# A nanobody against a Nocardia dehydratase

The site on this Nocardia dehydratase is made mostly of loops, where prolines, alanines and a phenylalanine lie among serines and lysines. It poses a mixed chemical problem: a binder has to cover nonpolar side chains while accommodating exposed backbone and nearby charges.

Target sequence: MAPENPDAGPLVVDGLEGLRGAAGAVLGPTNWVLIDQQRIDGFAEVTGDHQWIHVDVERAKSSPFGSTIAHGYLTLALCNLFLPQLIDVRNVSMGVNYGADRVRFPAPVAAGSRVRGSGEILACTDVPGGVQATIRVTVEIEGSAKPACVVDKLSRWIE

Starting nanobody (VHH): QVQLQESGGGLEQPGGSLRLSCATSGVSSDFVVMGWYRQAPGKQRELVATFLYGVITKYADFVEGRFTISRDNAKNTVYLQMNGLRPEDTAVYYCHAIALDDDDDGWLFYWGQGTQVTVSS

Predicted starting complex, target first:
């Protein structure tokens, strides 16, 4: 089934059989998400990563970025915020965040920037009780030619 | 080799203006950060203005709207227009850049040699 509109929402997939046939699909982009200082501070609090470049607003004004920057791992963590906006696998019992193969953080995300996700299904493979998709997710930064994060995300859907 | 070369410094009166230029040479055009720092005698180097991703500008609080950073991508040059100069703006002004131009090493940091700005008291 052809998508409604390039900006209309996730790729809808019917069950595991539909997922097995989805390799090669291009996903997104999602809507923009604001990466403000409150979000960065929250990530610092729950992970314990309080390095000054993320949380010390006054000191970071003198950094090369002129501001604080988000943790690289925050941009990776956003991939599961983006995933349901990229793909909607129906008629399954659950989705599982199994892992990631390759992760790179090319460009930092300055506080106040917006990011969004896009993706491509690279492969789908059978696993016990389900199907695993390898989805390359790219976290884009508004106004940047380089992404914040590129990850080959391993997502499983269980029947 | 990427090199940064500043120009446009000089002597000026209070209230006057100067335009600093920072030309890049070499093959890199993938700057994440380009900007200006300054260092007055006996003081630490401090950020004046910066471009993030080539589009987002940030200014130090002491600029107070007097300076404007801009760029000309065709000439690989970043400018700092300095208006309303004050004696406390007297410093060596340095161009700074962070680039993504190596598959293996990530971020590369560059500094220019500096250009002197002197504002008479």
């Amino acid at each position: 089934m052809a998508p409604e509109n390039p900006d209309a929402g996730p790729l809808v997939v019917d069950g595991l059989e539909g997922l097995r046939g989805a390799a090669g699909a291009v996903l997104g982009p999602t809507n923009w998400v604001l990466i403000d200082q409150q979000r960065i501070d929250g990530f610092a609090e729950v992970t314990g990563d309080h390095q000054w470049i993320h949380v010390d607003v006054e000191r970071a004004k003198s950094s090369p970025f002129g501001s604080t920057i988000a943790h690289g791992y925050l941009t990776l963590a956003l991939c599961n915020l983006f995933l349901p906006q990229l793909i909607d696998v129906r008629n399954v019992s659950m989705g599982v965040n199994y892992g990631a193969d390759r992760v790179r953080f090319p460009a930092p995300v300055a506080a106040g920037s917006r990011v969004r996700g896009s993706g491509e299904i690279l492969a789908c493979t059978d696993v016990p009780g389900g199907v695993q998709a390898t989805i390359r997710v790219t976290v884009e930064i508004e106004g940047s030619a380089k992404p914040a994060c590129v990850v080959d995300k391993l997502s499983r859907w269980i029947e | 080799q990427v090199q940064l070369q500043e120009s446009g410094g000089g002597l000026e009166q209070p209230g006057g203006s100067l335009r600093l230029s920072c030309a890049t040479s070499g093959v890199s055009s993938d700057f994440v950060v380009m900007g200006w720092y300054r260092q007055a005698p006996g003081k630490q180097r401090e950020l004046v203005a910066t471009f993030l991703y080539g589009v987002i500008t940030k200014y130090a609080d002491f600029v107070e709207g007097r300076f404007t950073i801009s760029r000309d991508n065709a000439k690989n040059t970043v400018y700092l227009q300095m208006n309303g100069l004050r004696p406390e703006d007297t410093a060596v002004y340095y161009c700074h850049a962070i680039a993504l131009d190596d598959d293996d090493d990530g971020w590369l940091f560059y500094w220019g040699q500096g250009t002197q700005v002197t504002v008479s008291s």

All structures and outcomes here are computed predictions, and none has been tested in the laboratory. Numbering is sequential along each chain, not by an antibody scheme. Each candidate is built on the baseline, the best design so far, and compared with it.

## CDR2 and CDR3 against the target's loops

The first candidate, K58->N in CDR2, is disfavored by the calculation. The binder's K58 rests against target G66, a contact that a shorter asparagine may not reach. The mutant has no reliable pose in which to check this.

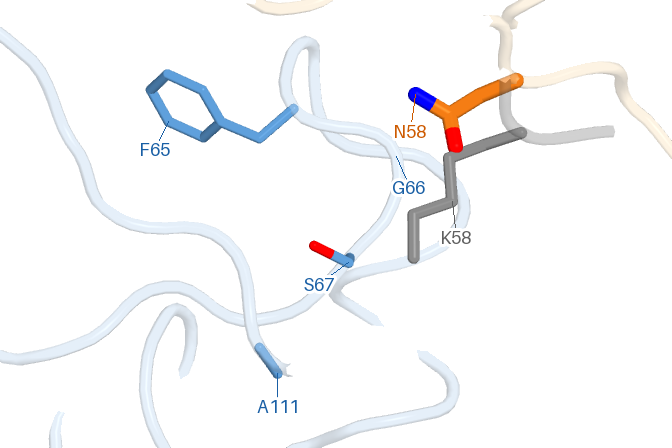
K58->N near target F65 and G66, with the old side chain in gray, the new one in orange and target residues in blue. In every panel, a dashed line is a polar contact in that particular model; the text counts only contacts that most of the models share.

The calculation disfavors Y53->F, also in CDR2. The binder's tyrosine hydrogen-bonds to the backbone of target P108 and A110 and lies against I141 and S144. Phenylalanine lacks only the hydroxyl, yet the pose becomes uncertain, which suggests that those hydrogen bonds help position the ring.

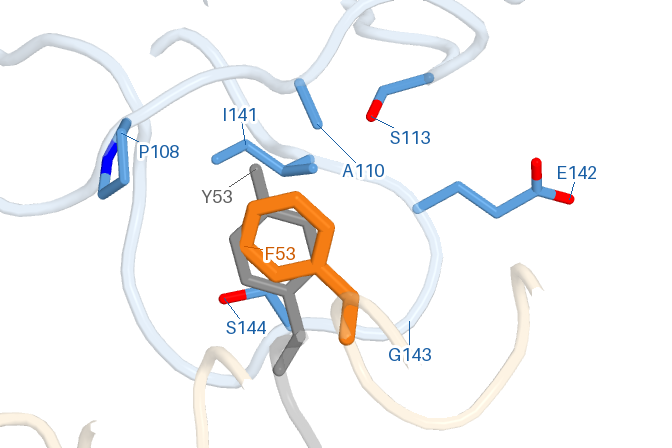
Y53->F among target P108, A110, I141 and S144.

In CDR3, W107->R is disfavored. The tryptophan covers target F65 and P108 and hydrogen-bonds to the backbone of P106. Arginine can also donate hydrogen bonds but is probably a poor substitute for a broad ring on this nonpolar patch. No dependable pose emerges.

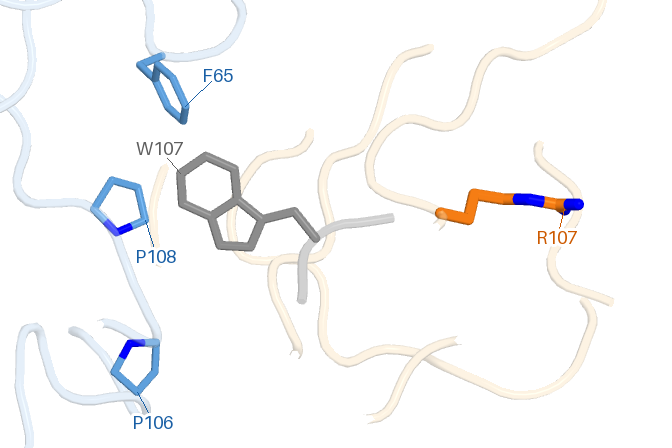
W107->R, overlaid on the baseline pose, with target F65, P106 and P108.

## CDR3 at target P64 and F65

I98->F is strongly favored by the calculation and becomes the baseline. Isoleucine touches target P64 and F65, whereas phenylalanine spans F65 and P108, plausibly fitting better between the two loops. The framework contacts shift too: binder Y37 and L47 engage target G66, and the backbone of binder R45 bonds to target S62. Binder T50 loses its hydrogen bond to target P64.

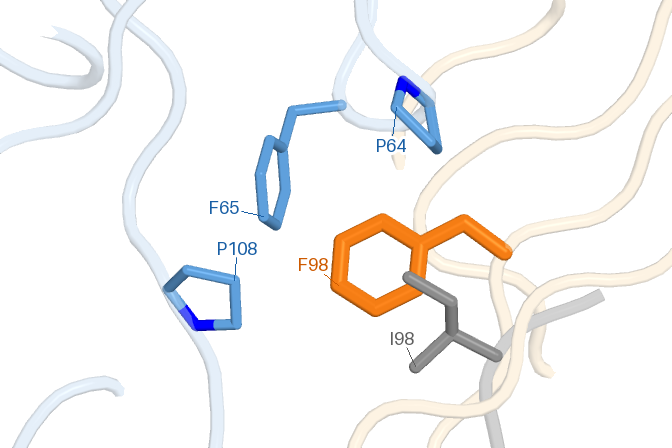
I98->F with target P64, F65 and P108.

With F109->W, the candidate is heavily disfavored. The binder's F109 sits against target P64 and F65, and the tryptophan version cannot be placed with confidence. The larger ring may exceed the available room.

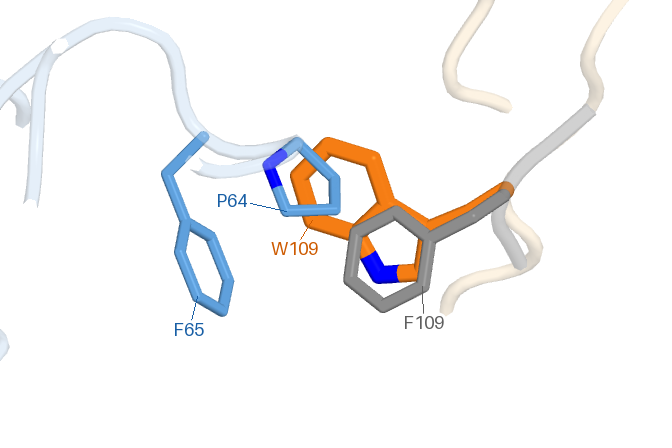
F109->W, overlaid on the baseline pose, beside target P64 and F65.

## CDR3 beside target P106 and K146

The calculation disfavors D105->S. The binder's aspartate lies against target P106 and forms a salt bridge with K146, while the small, neutral serine keeps no consistent contact. Binder W107 regains a hydrogen bond to the target P106 backbone, apparently too little to compensate.

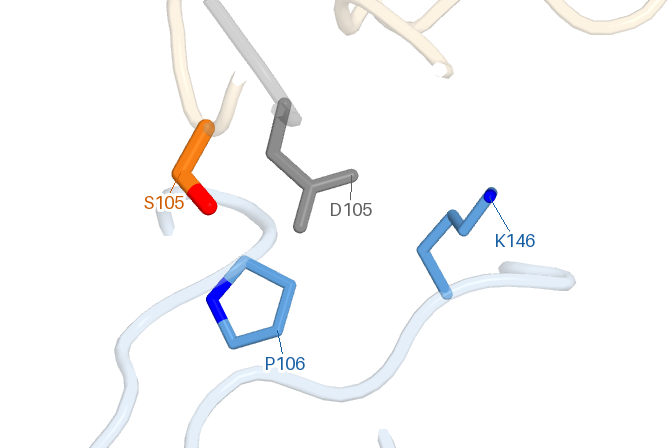
D105->S near target P106 and K146.

D105->L is disfavored by a wide margin. Leucine cannot pair with target K146 and does not settle on P106 either. Binder D102 picks up a salt bridge to the lysine, so the contacts do not explain why this fares worse than serine.

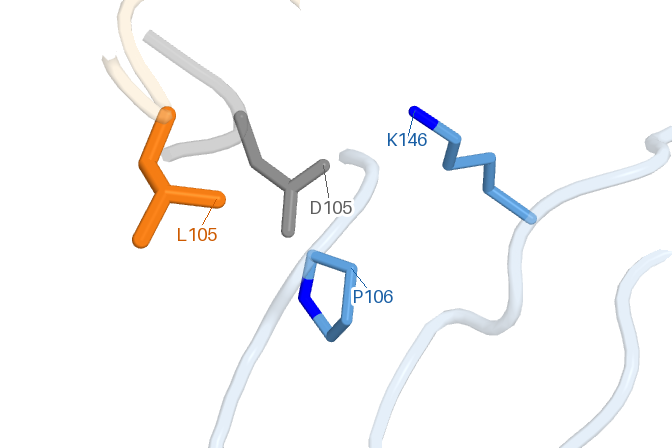
D105->L near target P106 and K146.

L100->Q is also strongly disfavored. The binder's leucine leans on target A107 and K146, while glutamine touches only P106, and the framework contacts that arrived with F98 disappear. A nonpolar side chain probably suits the alanine and the lysine's hydrocarbon stem better than an amide does.

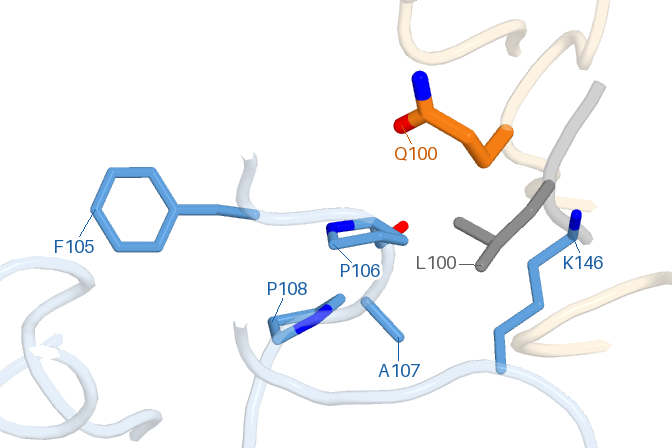
L100->Q with target P106, A107 and K146.

## The CDRs around target P64 and P108

One candidate pairs D30->N in CDR1 with H96->R in CDR3, and the calculation strongly disfavors it. In the baseline, binder D30 only grazes target A145, while binder H96 rests on target P64 and hydrogen-bonds to its backbone. The histidine seems to have more to lose, but without a reliable pose or separate mutants, neither change can be blamed alone.

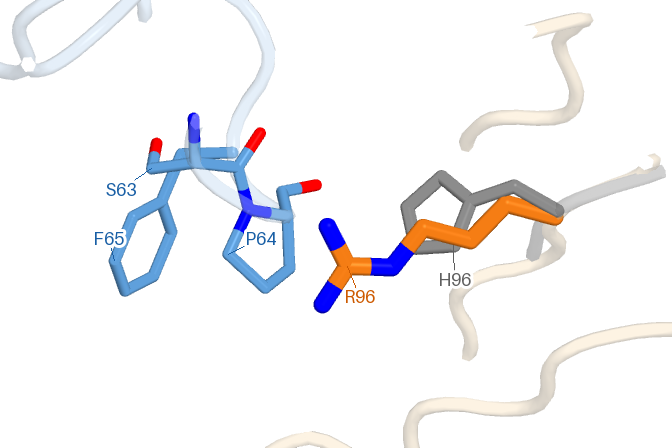
H96->R, overlaid on the baseline pose, with target S63, P64 and F65.

Y53->A is sharply disfavored, and its pose is uncertain. Alanine removes the hydroxyl that bonds to the backbone of target P108 and A110, along with the ring that covers I141, G143 and S144. Taken with the phenylalanine result, this suggests that both parts of the tyrosine contribute.

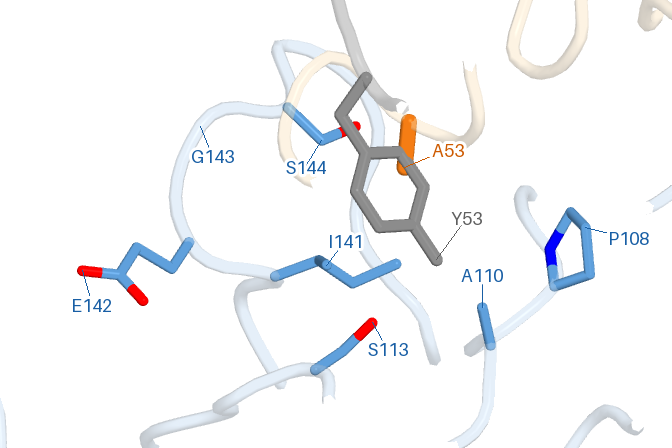
Y53->A among target P108, A110, I141, G143 and S144.

Together, V33->L in CDR1 and F109->I in CDR3 are favored, and both enter the baseline. Binder V33 only brushes target P64 and F65, whereas the longer leucine sits against F65. At binder position 109, isoleucine keeps target P64 and gives up F65. Binder Y37 gains a hydrogen bond to the P64 backbone as binder W111 leaves that proline. The pair may share out the space better, though their separate effects are unknown.

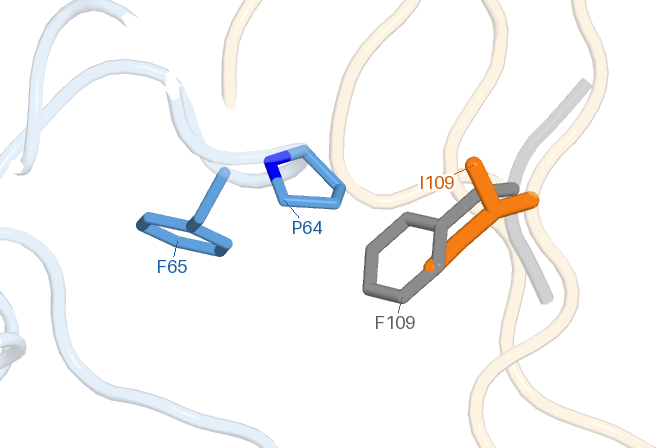
F109->I beside target P64 and F65.

## CDR3 and CDR1 along the target's proline-rich loop

The calculation disfavors L100->S. Serine still touches target K146 and adds a hydrogen bond to the P106 backbone, but loses leucine's contact with A107. Binder D101 and D105 also let go of target K146, although D102 pairs with it. As with glutamine, a polar group seems a poor exchange for nonpolar contact here.

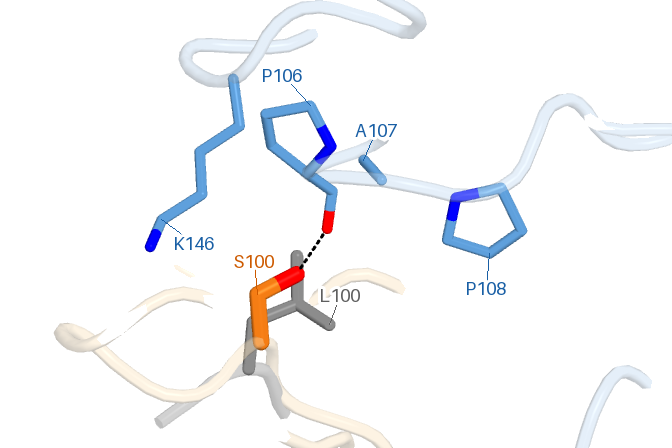
L100->S with target P106, A107 and K146.

F98->L is likewise disfavored. Leucine keeps target F65 but no longer reaches P108, and binder D101 and D105 lose their contacts with target K146. Both aliphatic residues seen at binder position 98 miss P108, supporting the idea that the ring helps by spanning the two loops.

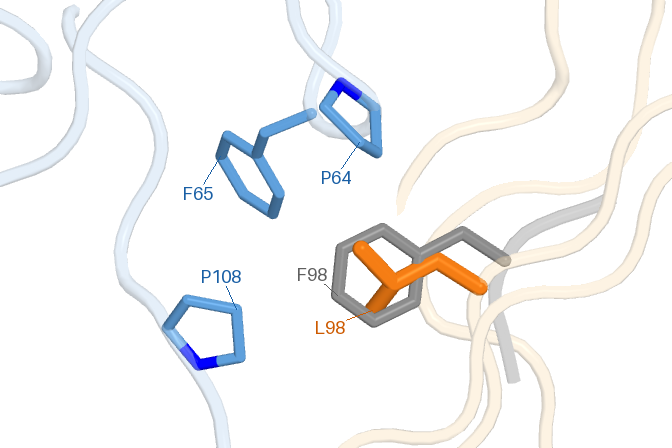
F98->L with target P64, F65 and P108.

For D105->W, the calculation again favors the baseline. Tryptophan preserves the contact with target P106 but cannot form the salt bridge to K146, and the backbone of binder D101 loses its hydrogen bond to that lysine. Covering the proline appears insufficient.

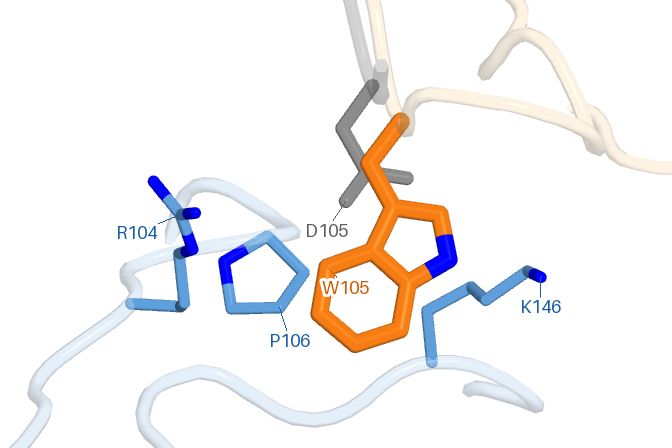
D105->W near target R104, P106 and K146.

D105->N is disfavored as well. Asparagine has nearly the shape of aspartate without its charge, and it hardly meets target P106. Binder D102 pairs with target K146, while the D101 hydrogen bond is lost. Every replacement tried at binder position 105 is neutral, so the charge is a likely common factor.

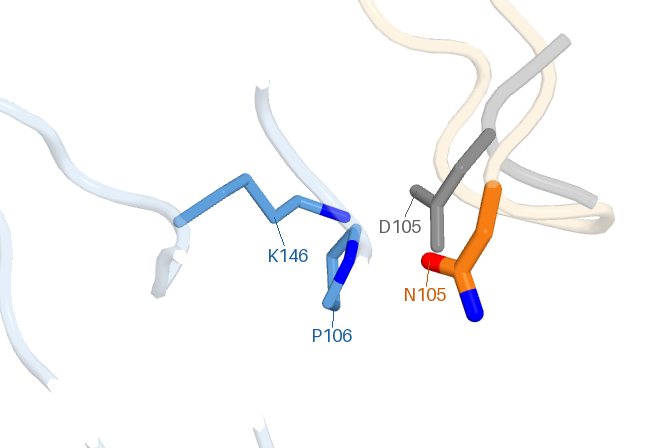
D105->N near target P106 and K146.

In CDR1, V32->F is favored by the calculation and is carried forward. Valine touches only target F65, while phenylalanine reaches F65, P108 and A110. Binder D30, V55 and F98 gain contacts with target K146, G143 and P64, respectively. Binder D101 and D105 lose their hold on the target, so the wider nonpolar coverage appears to outweigh even the D105 salt bridge.

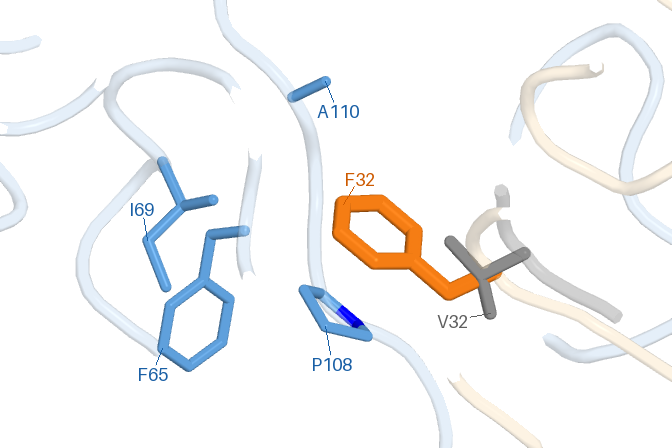
V32->F with target F65, I69, P108 and A110.

## The interface as a whole

The best design carries V32->F, V33->L, I98->F and F109->I. The calculation strongly favors it over the starting nanobody and predicts its interface with confidence.

Final nanobody: QVQLQESGGGLEQPGGSLRLSCATSGVSSDFFLMGWYRQAPGKQRELVATFLYGVITKYADFVEGRFTISRDNAKNTVYLQMNGLRPEDTAVYYCHAFALDDDDDGWLIYWGQGTQVTVSS

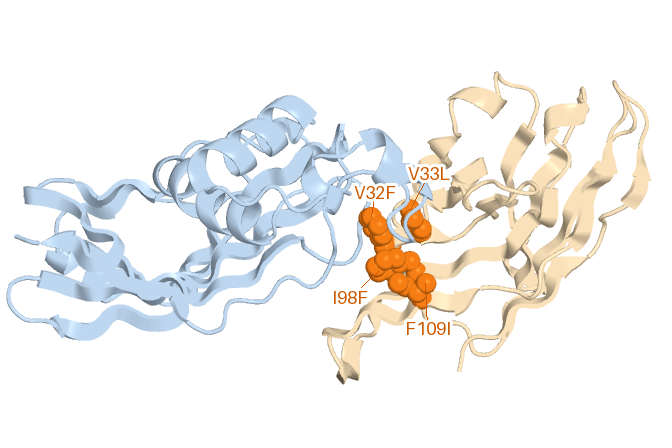
The final complex, with the target in pale blue, the binder in pale orange and the side chains that differ from the start as orange spheres.

The predictions favor aromatic side chains at binder positions 32, 98 and 107, all contacting target F65 and P108. Beside them, binder L33 and I109 are favored as a pair, and H96 rests on target P64. Binder position 53 is best served by tyrosine, with a hydroxyl for the target backbone and a ring for I141, G143 and S144. Binder position 100 prefers leucine against target A107 and K146.

At the edges, the binder's framework residues Y37, Q44, R45 and L47 hydrogen-bond along the target stretch from K61 to G66. Target K146 pairs with acidic side chains, which in the final model are binder D30 and D102. Aspartate is also preferred at binder position 105, though it was tested only before F32 arrived.

The predictions argue against replacing the binder's Y53, F98 or W107, making position 100 polar, enlarging position 109 to tryptophan, swapping K58 for asparagine, or combining D30->N with H96->R.